# Fitting an antibody to a Bacteroidota monooxygenase

A histidine near the end of a target helix lay among residues from both chains of an antibody Fv. It belonged to an antibiotic biosynthesis monooxygenase from Bacteroidota.

Target sequence: MMIRIAEIEVDSAYLDDYIAILKEEAAASVLSEPGVICIYPMFQRETPSAVRLLEIYASQAAYESHLQSPHFLHYKSATRHMVKSLNLIDMEAIDPLSMSQVFAKVHAPQVE

Starting Fv: VH: DVQLQESGPSLVKPSQTLSLTCSVTGDSTTSNGLSWIRKFPGNRLEYMGYVFQDGATGYNPSLKSRISITRDTSKNQYYLDLNSVTTEDTATYYCANWNFDYWGQGTLVTVSA VL: DIVLTQSPATLSVTPGNSVSLSCRASQSVKNYVHWYQQKSHESPRLLIKYASRLHSGIPSRFRGRGRGTRFRLSINSVETEDFGMYFCQQTKPDLLTFGGGTKLEIK

Predicted complex (target, then binder):
Amino acid sequence: MMIRIAEIEVDSAYLDDYIAILKEEAAASVLSEPGVICIYPMFQRETPSAVRLLEIYASQAAYESHLQSPHFLHYKSATRHMVKSLNLIDMEAIDPLSMSQVFAKVHAPQVE
Amino acid sequence: DVQLQESGPSLVKPSQTLSLTCSVTGDSTTSNGLSWIRKFPGNRLEYMGYVFQDGATGYNPSLKSRISITRDTSKNQYYLDLNSVTTEDTATYYCANWNFDYWGQGTLVTVSA
Amino acid sequence: DIVLTQSPATLSVTPGNSVSLSCRASQSVKNYVHWYQQKSHESPRLLIKYASRLHSGIPSRFRGRGRGTRFRLSINSVETEDFGMYFCQQTKPDLLTFGGGTKLEIK
């Protein structure tokens, strides 16, 4: 299992366009690629142009396949001039057994 | 700021391998990929391919059988190898960062007997 | 492959006059077209992003427009520093391509 944080600095003039394209890519990846376990886009509340992604791939091979997907290639090409910088930080899970429970709670129906 | 510079031989014989280096200086941790582009005599530009931060590559299909783009993160250098060159590979070769904000100055490579 | 056809191949202009350069795509590229200037013995310089957005530091006399398959770069009141090559580039699909270029030269 491959876990990564992407740190992306977006040109603020293009932020709305970038977010729309990123949402489309993230959704397509998770829906169509079983090996893409998680692409969870976030932005810094006080500085929305500072975008962060939690990325989880089933394997190195799943990641390599993702890089050749039409939706990823479209995202990289379309946003090429919107991104000021990218930093990819490899991560290790501290407690992989509890992480599935965390994500299950996010999708659970709300019961009042 | 990022600075890029191409280096390598200016003359290569037909059938040999053209090998170029792109050296990156400045704020290189903000780079998310590096591309190679060439300009032929007559001013035609051709995108050759890229290498991503983690070594993944994408190549122009017309070059796929002959091209290799690699990197050495410890030296912050990127490499272009083009095999089996002909006189039609004579061009000015550029490296550029992913969003094309920064280009190297270009290096002319002549392929001739 | 998406082919970008630029016209005219060469455009002669007297400084102070305005010009318009054309870029046509063989299929729709939405607004994912970018314009570059390249002067003799220099590297390409980005001018316009996403068809119409001026890149940082580029003079306002440059203007881009277009969407789909037809794009234009305009230069109002051409200055002597503007002579050189102009290229369009598309980044919509998997493989990006450049147009054949337009040479802007003094009349």

That histidine was H81. Antibody residues are marked heavy-chain or light-chain and numbered sequentially along each chain; unmarked residues belong to the target. All structures and binding outcomes were computed, and none was checked by experiment.

## Light-chain K49R and Y50R

Let's talk about light-chain K49R and Y50R. The lysine formed a salt bridge with D11, the tyrosine touched A78 and M82, and both contacted Y14 and H81. The swaps hurt predicted binding badly, leaving no reliable placement. Two arginines probably fitted this partly aromatic patch poorly.

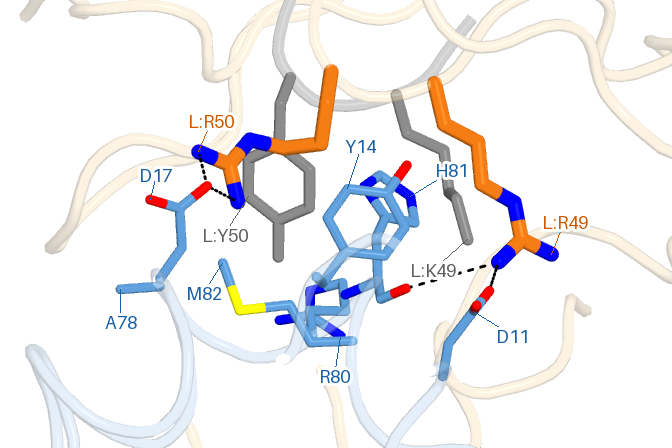
Light-chain K49R and Y50R near D11, Y14 and H81, with old side chains gray, new ones orange and target residues blue. Throughout, dashed lines are the polar contacts of just the one model drawn; the text counts only contacts that most of the models share.

## Heavy-chain A56K and light-chain L96D

Heavy-chain A56 grazed L67, and light-chain L96 rested against R80. With lysine and aspartate in their respective places, predicted binding appeared essentially unaffected, so the start was retained. The lysine lay against L67 and the aspartate paired with R80, but heavy-chain D54 lost its salt bridge to R4, perhaps offsetting those gains.

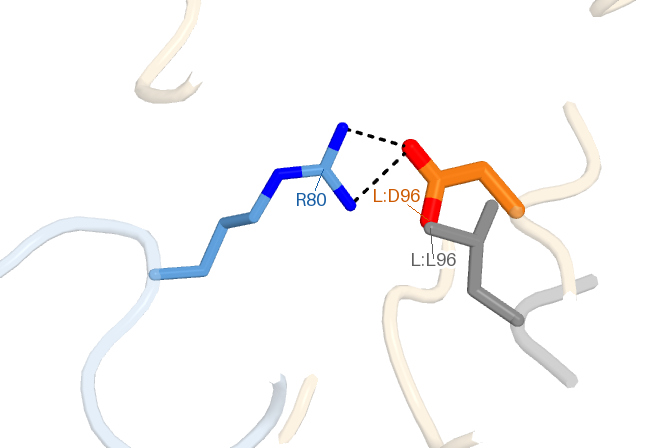
Light-chain L96D beside R80.

## Heavy-chain T29Q and N99Q

Heavy-chain T29 brushed L86, while heavy-chain N99 hydrogen-bonded to H81 and V83. Incorporating glutamine at both positions reduced predicted affinity. The complex became uncertain; possibly the longer amide at heavy-chain position 99 could not preserve the bond to V83's backbone.

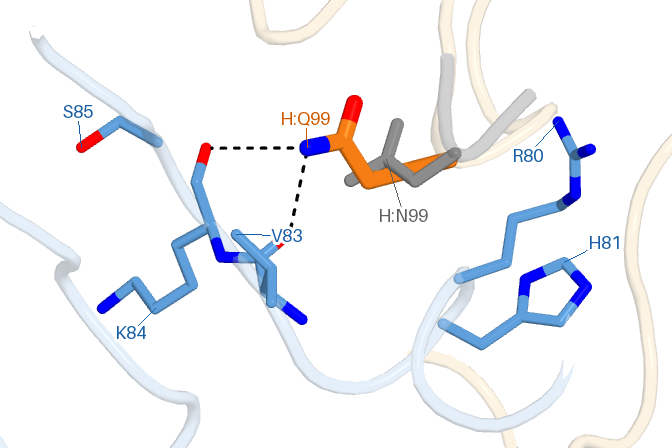
Heavy-chain N99Q near H81 and V83.

## Heavy-chain Y50T and light-chain D94A

Heavy-chain Y50 and light-chain D94 both met L73, the tyrosine only faintly. When introduced together, threonine and alanine had no clear effect on modelled binding and were not kept. The threonine grazed R80 and the alanine still touched L73, suggesting that this leucine contact needed no charge.

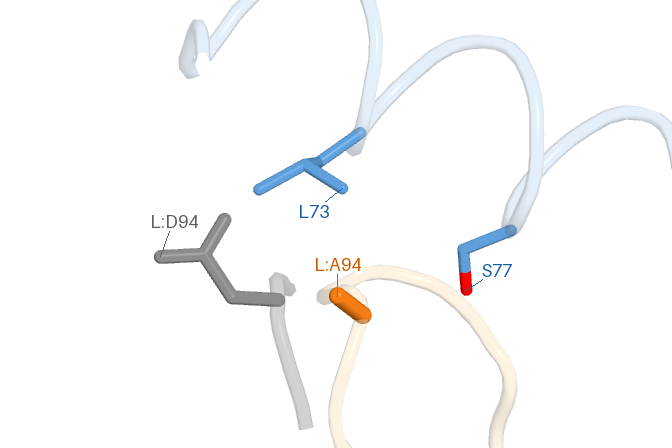
Light-chain D94A near L73 and S77.

## Heavy-chain T30Y and light-chain T91Q

Heavy-chain T30 lay against S85, and light-chain T91 held S77 through packing and hydrogen bonds. The computed verdict on tyrosine and glutamine there was probably a large loss in affinity. No dependable arrangement emerged. Either larger side chain might have crowded the interface.

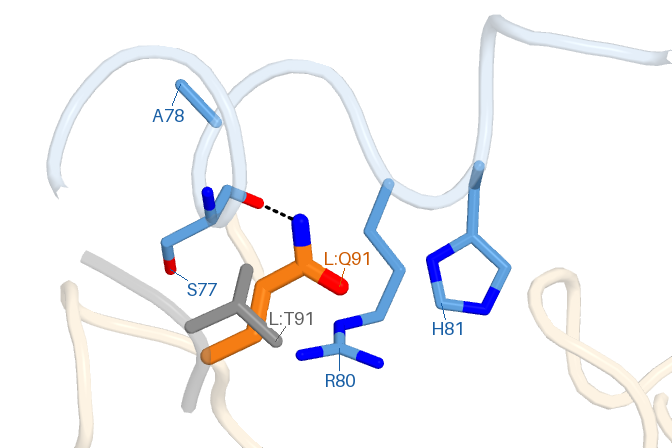
Light-chain T91Q near S77 and A78.

## Heavy-chain T29S and W98D

Consider heavy-chain T29S and W98D. The threonine skimmed L86, and the tryptophan lay against K76 and R80. The pair helped predicted binding, and this candidate replaced the start as the best design so far.

The aspartate formed salt bridges with K76 and R80 while keeping its backbone hydrogen bond to R80; the serine only brushed S85. Matching two positive side chains with a carboxylate was the likeliest explanation, although neither swap was tested alone.

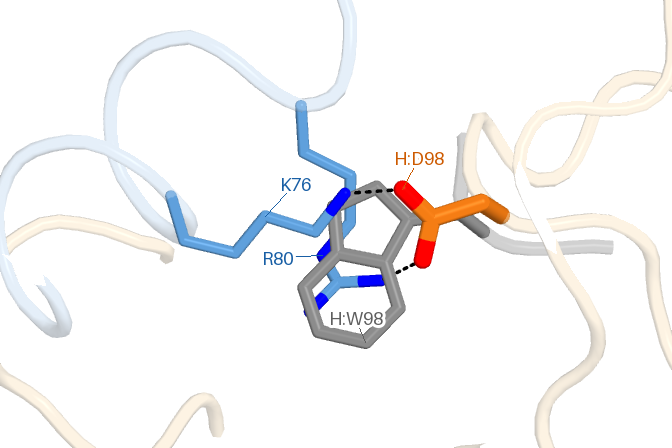
Heavy-chain W98D beside K76 and R80.

## Light-chain T91S and L96Y

Light-chain T91 now hydrogen-bonded to A78 as well as S77, and light-chain L96 touched R80. In the presence of serine and tyrosine, respectively, predicted binding appeared greatly diminished. Placement was unreliable, perhaps because of the missing threonine methyl or the added bulk near R80.

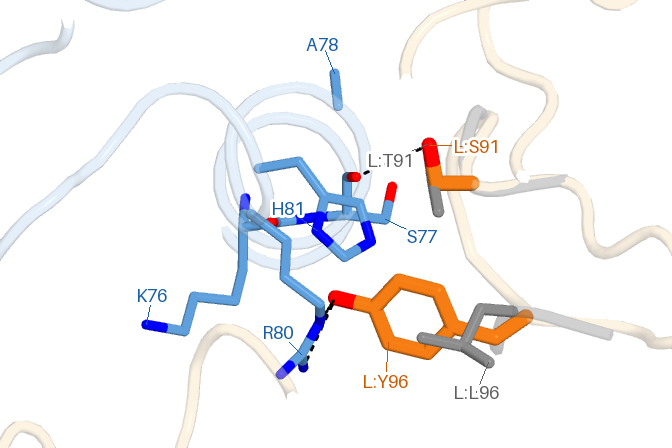
Light-chain T91S and L96Y near S77, A78 and R80.

## Heavy-chain G33Y and G58Y

Neither heavy-chain G33 nor heavy-chain G58 touched the target consistently. Incorporating tyrosine at both sharply reduced expected affinity and left the complex unresolved. Glycine can accommodate tight spaces or unusual backbone angles, but this candidate could not show whether either position needed it.

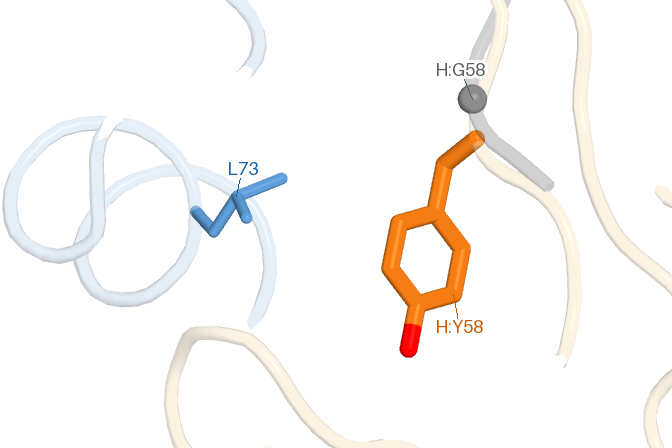
Heavy-chain G58Y near L73, overlaid on the earlier design's pose.

## Heavy-chain N32A and G33Y

Heavy-chain N32 rested on S85 and L86, while the neighboring glycine had no lasting contact. When introduced into this binder, heavy-chain N32A and G33Y severely impaired predicted binding. No trustworthy contacts remained to inspect; lost packing and added bulk were both plausible causes.

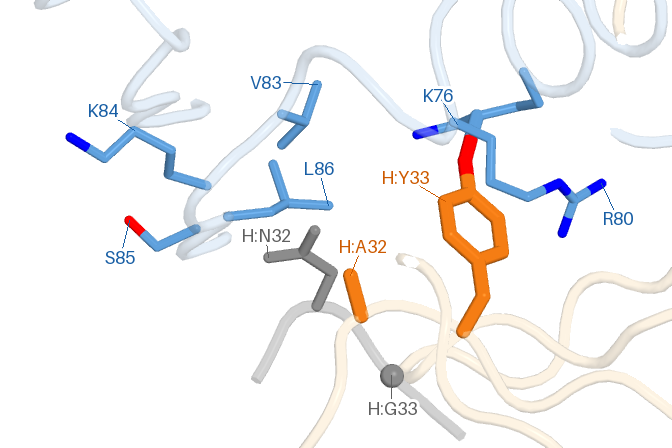
Heavy-chain N32A and G33Y near R80, S85 and L86.

## Heavy-chain S29Q and Q53Y

Heavy-chain S29 grazed S85, and heavy-chain Q53 hydrogen-bonded to the backbone of L88. The prediction for glutamine and tyrosine in their places was a steep loss in affinity. The binding geometry was uncertain. Removing the amide that met L88 might have contributed, as might glutamine at heavy-chain position 29, which had also appeared in an earlier loss.

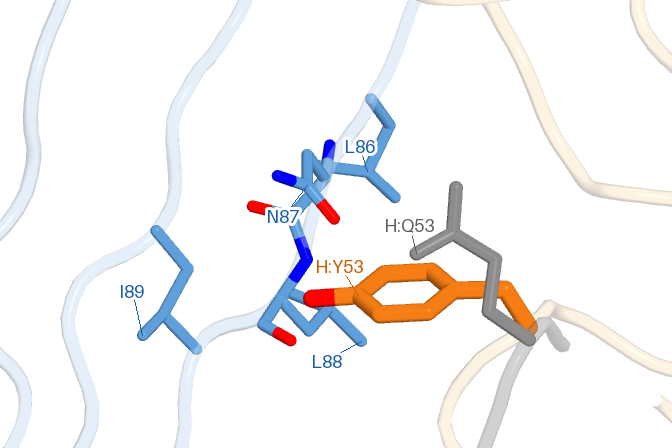
Heavy-chain Q53Y near N87 and L88, overlaid on the earlier design's pose.

## Heavy-chain G33Y

Now take heavy-chain G33Y alone, replacing a glycine without a steady target partner. It hurt predicted binding greatly, and no convincing complex formed. This swap was therefore enough to explain both earlier losses that included it, probably because a ring lacked room near K76 and R80.

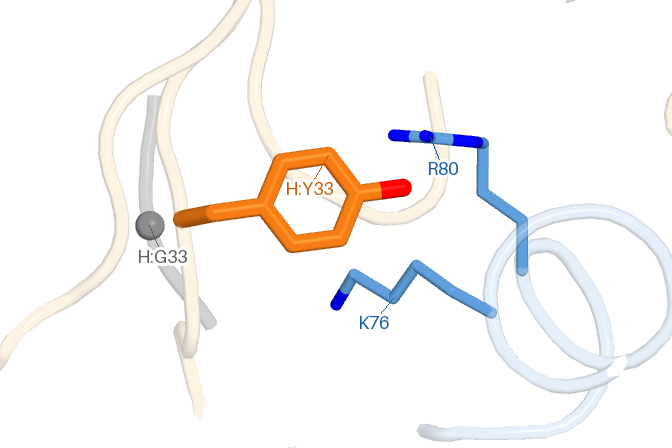
Heavy-chain G33Y near K76 and R80, overlaid on the earlier design's pose.

## Light-chain K49T and Y50G

Light-chain K49 and Y50 together engaged D11, Y14, A78, H81 and M82. With threonine and glycine present, modelled binding appeared much weaker. The threonine hydrogen-bonded to Y14 and touched H81, but the D11 salt bridge disappeared and the glycine made no stable contact. The smaller pair apparently covered too little of this patch.

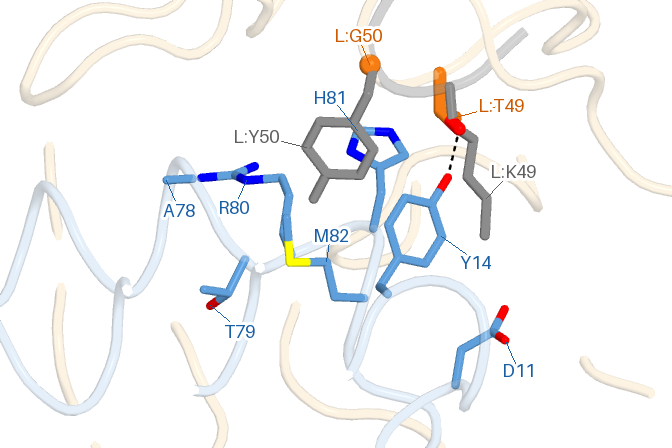
Light-chain K49T and Y50G near D11, Y14, H81 and M82.

## Light-chain P93D

Light-chain P93 hydrogen-bonded through its backbone to S77. Incorporating aspartate boosted predicted affinity, and the swap was carried forward.

The aspartate itself scarcely reached S77, so its own contacts did not explain the gain. Elsewhere, heavy-chain S35 gained a hydrogen bond to R80 and heavy-chain Y50 met K76, while some light-chain contacts vanished. The Fv may have settled differently against the helix.

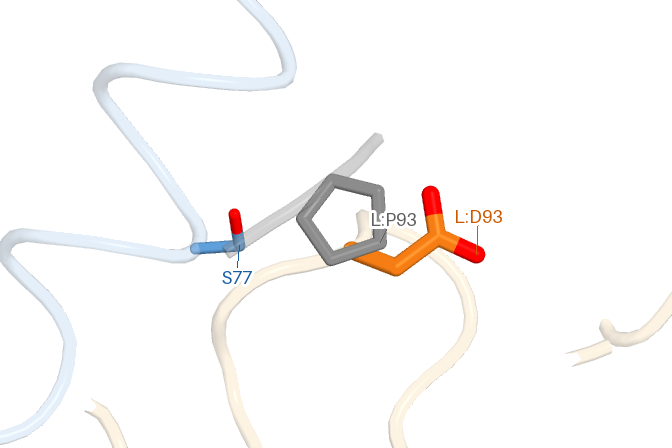
Light-chain P93D beside S77.

## Heavy-chain S29G and F100L

Heavy-chain S29 brushed S85, and heavy-chain F100 lay against R80 and H81. When introduced together, glycine and leucine impaired computed binding and were discarded. The glycine lost touch with the target, and the leucine reached only H81. The phenyl ring's broader coverage probably mattered, though the glycine could have contributed.

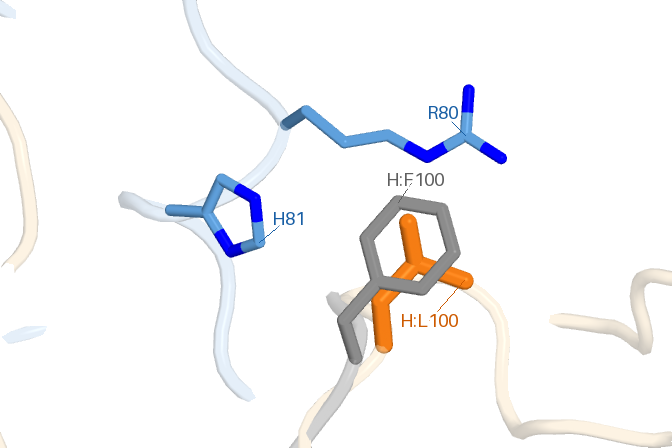
Heavy-chain F100L beside R80 and H81.

## Heavy-chain Y50R

Heavy-chain Y50 now rested against K76. The modelled verdict on arginine here was probably a major loss in affinity. The candidate had no reliable placement, plausibly because it brought positive charge toward K76 and R80. Neutral threonine had been tolerated here in an earlier pair.

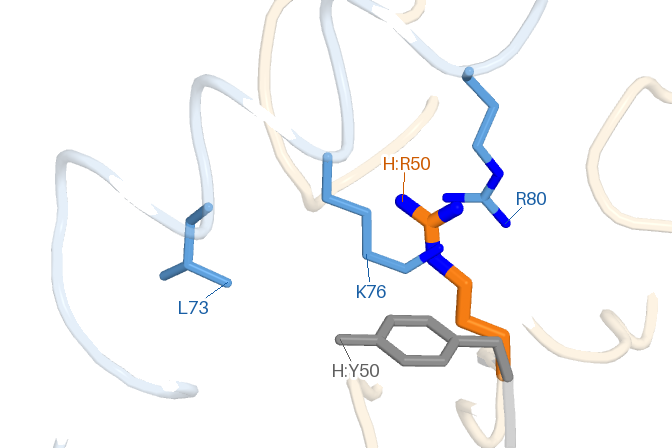
Heavy-chain Y50R near L73, K76 and R80, overlaid on the earlier design's pose.

## Heavy-chain G58Y and light-chain D94P

Let's turn to heavy-chain G58Y and light-chain D94P. The glycine had no regular contact, and the aspartate touched L73. Together the swaps helped predicted binding and entered the best design so far.

Both new rings lay against L73, and the backbone of heavy-chain T57 gained a hydrogen bond to Q68. Nonpolar cover probably suited the leucine, although the credit could not be divided. Heavy-chain G58Y had earlier fared badly alongside heavy-chain G33Y, showing why a losing pair need not rule out both members.

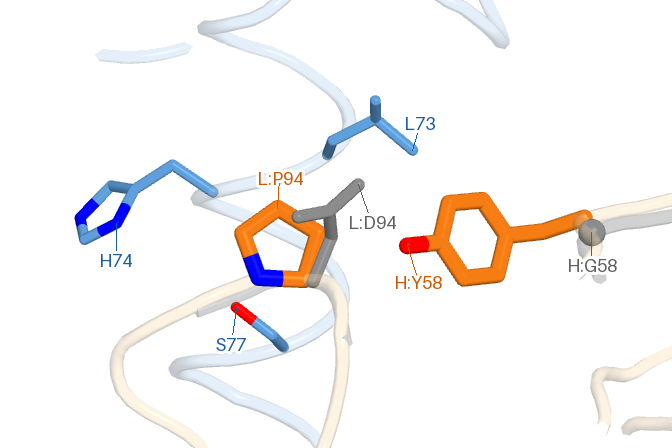
Heavy-chain G58Y and light-chain D94P near L73, H74 and S77.

## Heavy-chain F52G and light-chain D93G

Heavy-chain F52 nestled against L67, F72 and K76, while light-chain D93 skimmed S77. With glycine at both positions, predicted binding appeared diminished, and the pair was dropped. Light-chain G93 regained the backbone hydrogen bond to S77, but heavy-chain G52 made no lasting contact. Losing the ring's hydrophobic packing was a likely cost, possibly compounded by losing the aspartate.

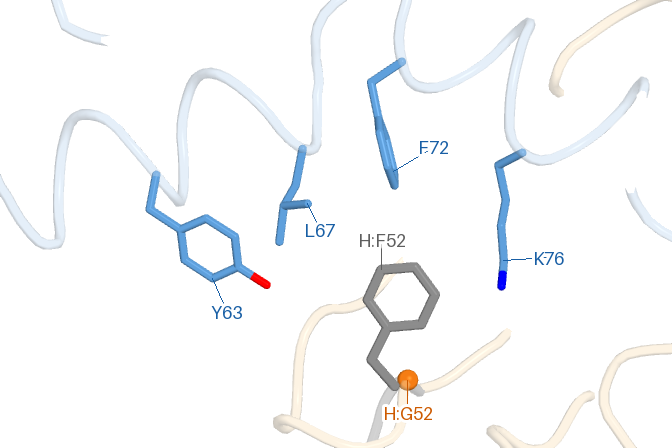
Heavy-chain F52G near L67, F72 and K76.

## Heavy-chain T29S, G58Y and W98D with light-chain P93D and D94P

The best design overall carried these five swaps. Its predicted binding was far better than the start's, and its interface was modelled with confidence.

Final Fv: VH: DVQLQESGPSLVKPSQTLSLTCSVTGDSSTSNGLSWIRKFPGNRLEYMGYVFQDGATYYNPSLKSRISITRDTSKNQYYLDLNSVTTEDTATYYCANDNFDYWGQGTLVTVSA VL: DIVLTQSPATLSVTPGNSVSLSCRASQSVKNYVHWYQQKSHESPRLLIKYASRLHSGIPSRFRGRGRGTRFRLSINSVETEDFGMYFCQQTKDPLLTFGGGTKLEIK

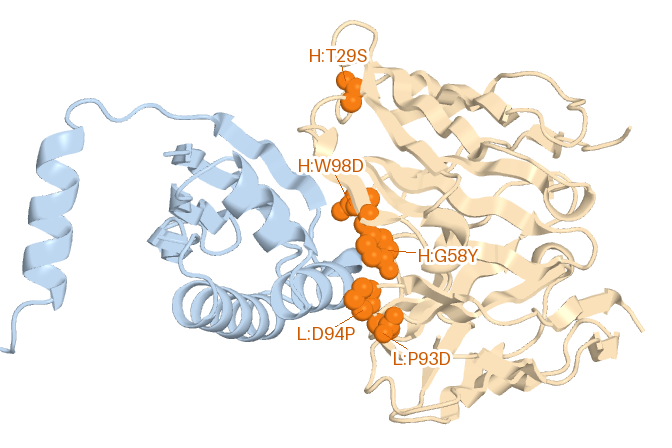
The whole final complex, with the target pale blue, the binder pale orange and side chains that differ from the start as orange spheres.

The predictions favored matching each patch with its own chemistry. Positive K76 and R80 suited acidic heavy-chain D98, supported by hydrogen bonds from heavy-chain S35 and Y47 to R80. Hydrophobic L67, F72 and L73 suited the rings of heavy-chain F52 and Y58 and light-chain P94. Around H81, the favored designs kept aromatic heavy-chain F100 and light-chain Y50, the short amide of heavy-chain N99, and light-chain K49 reaching D11. Near S77, they kept threonine at light-chain position 91 and preferred aspartate to proline at light-chain position 93.

The clearest things to avoid were tyrosine's bulk at heavy-chain position 33 and arginine's charge at heavy-chain position 50. Paired swaps also argued, less directly, against replacing the aromatic rings that covered H81 and F72.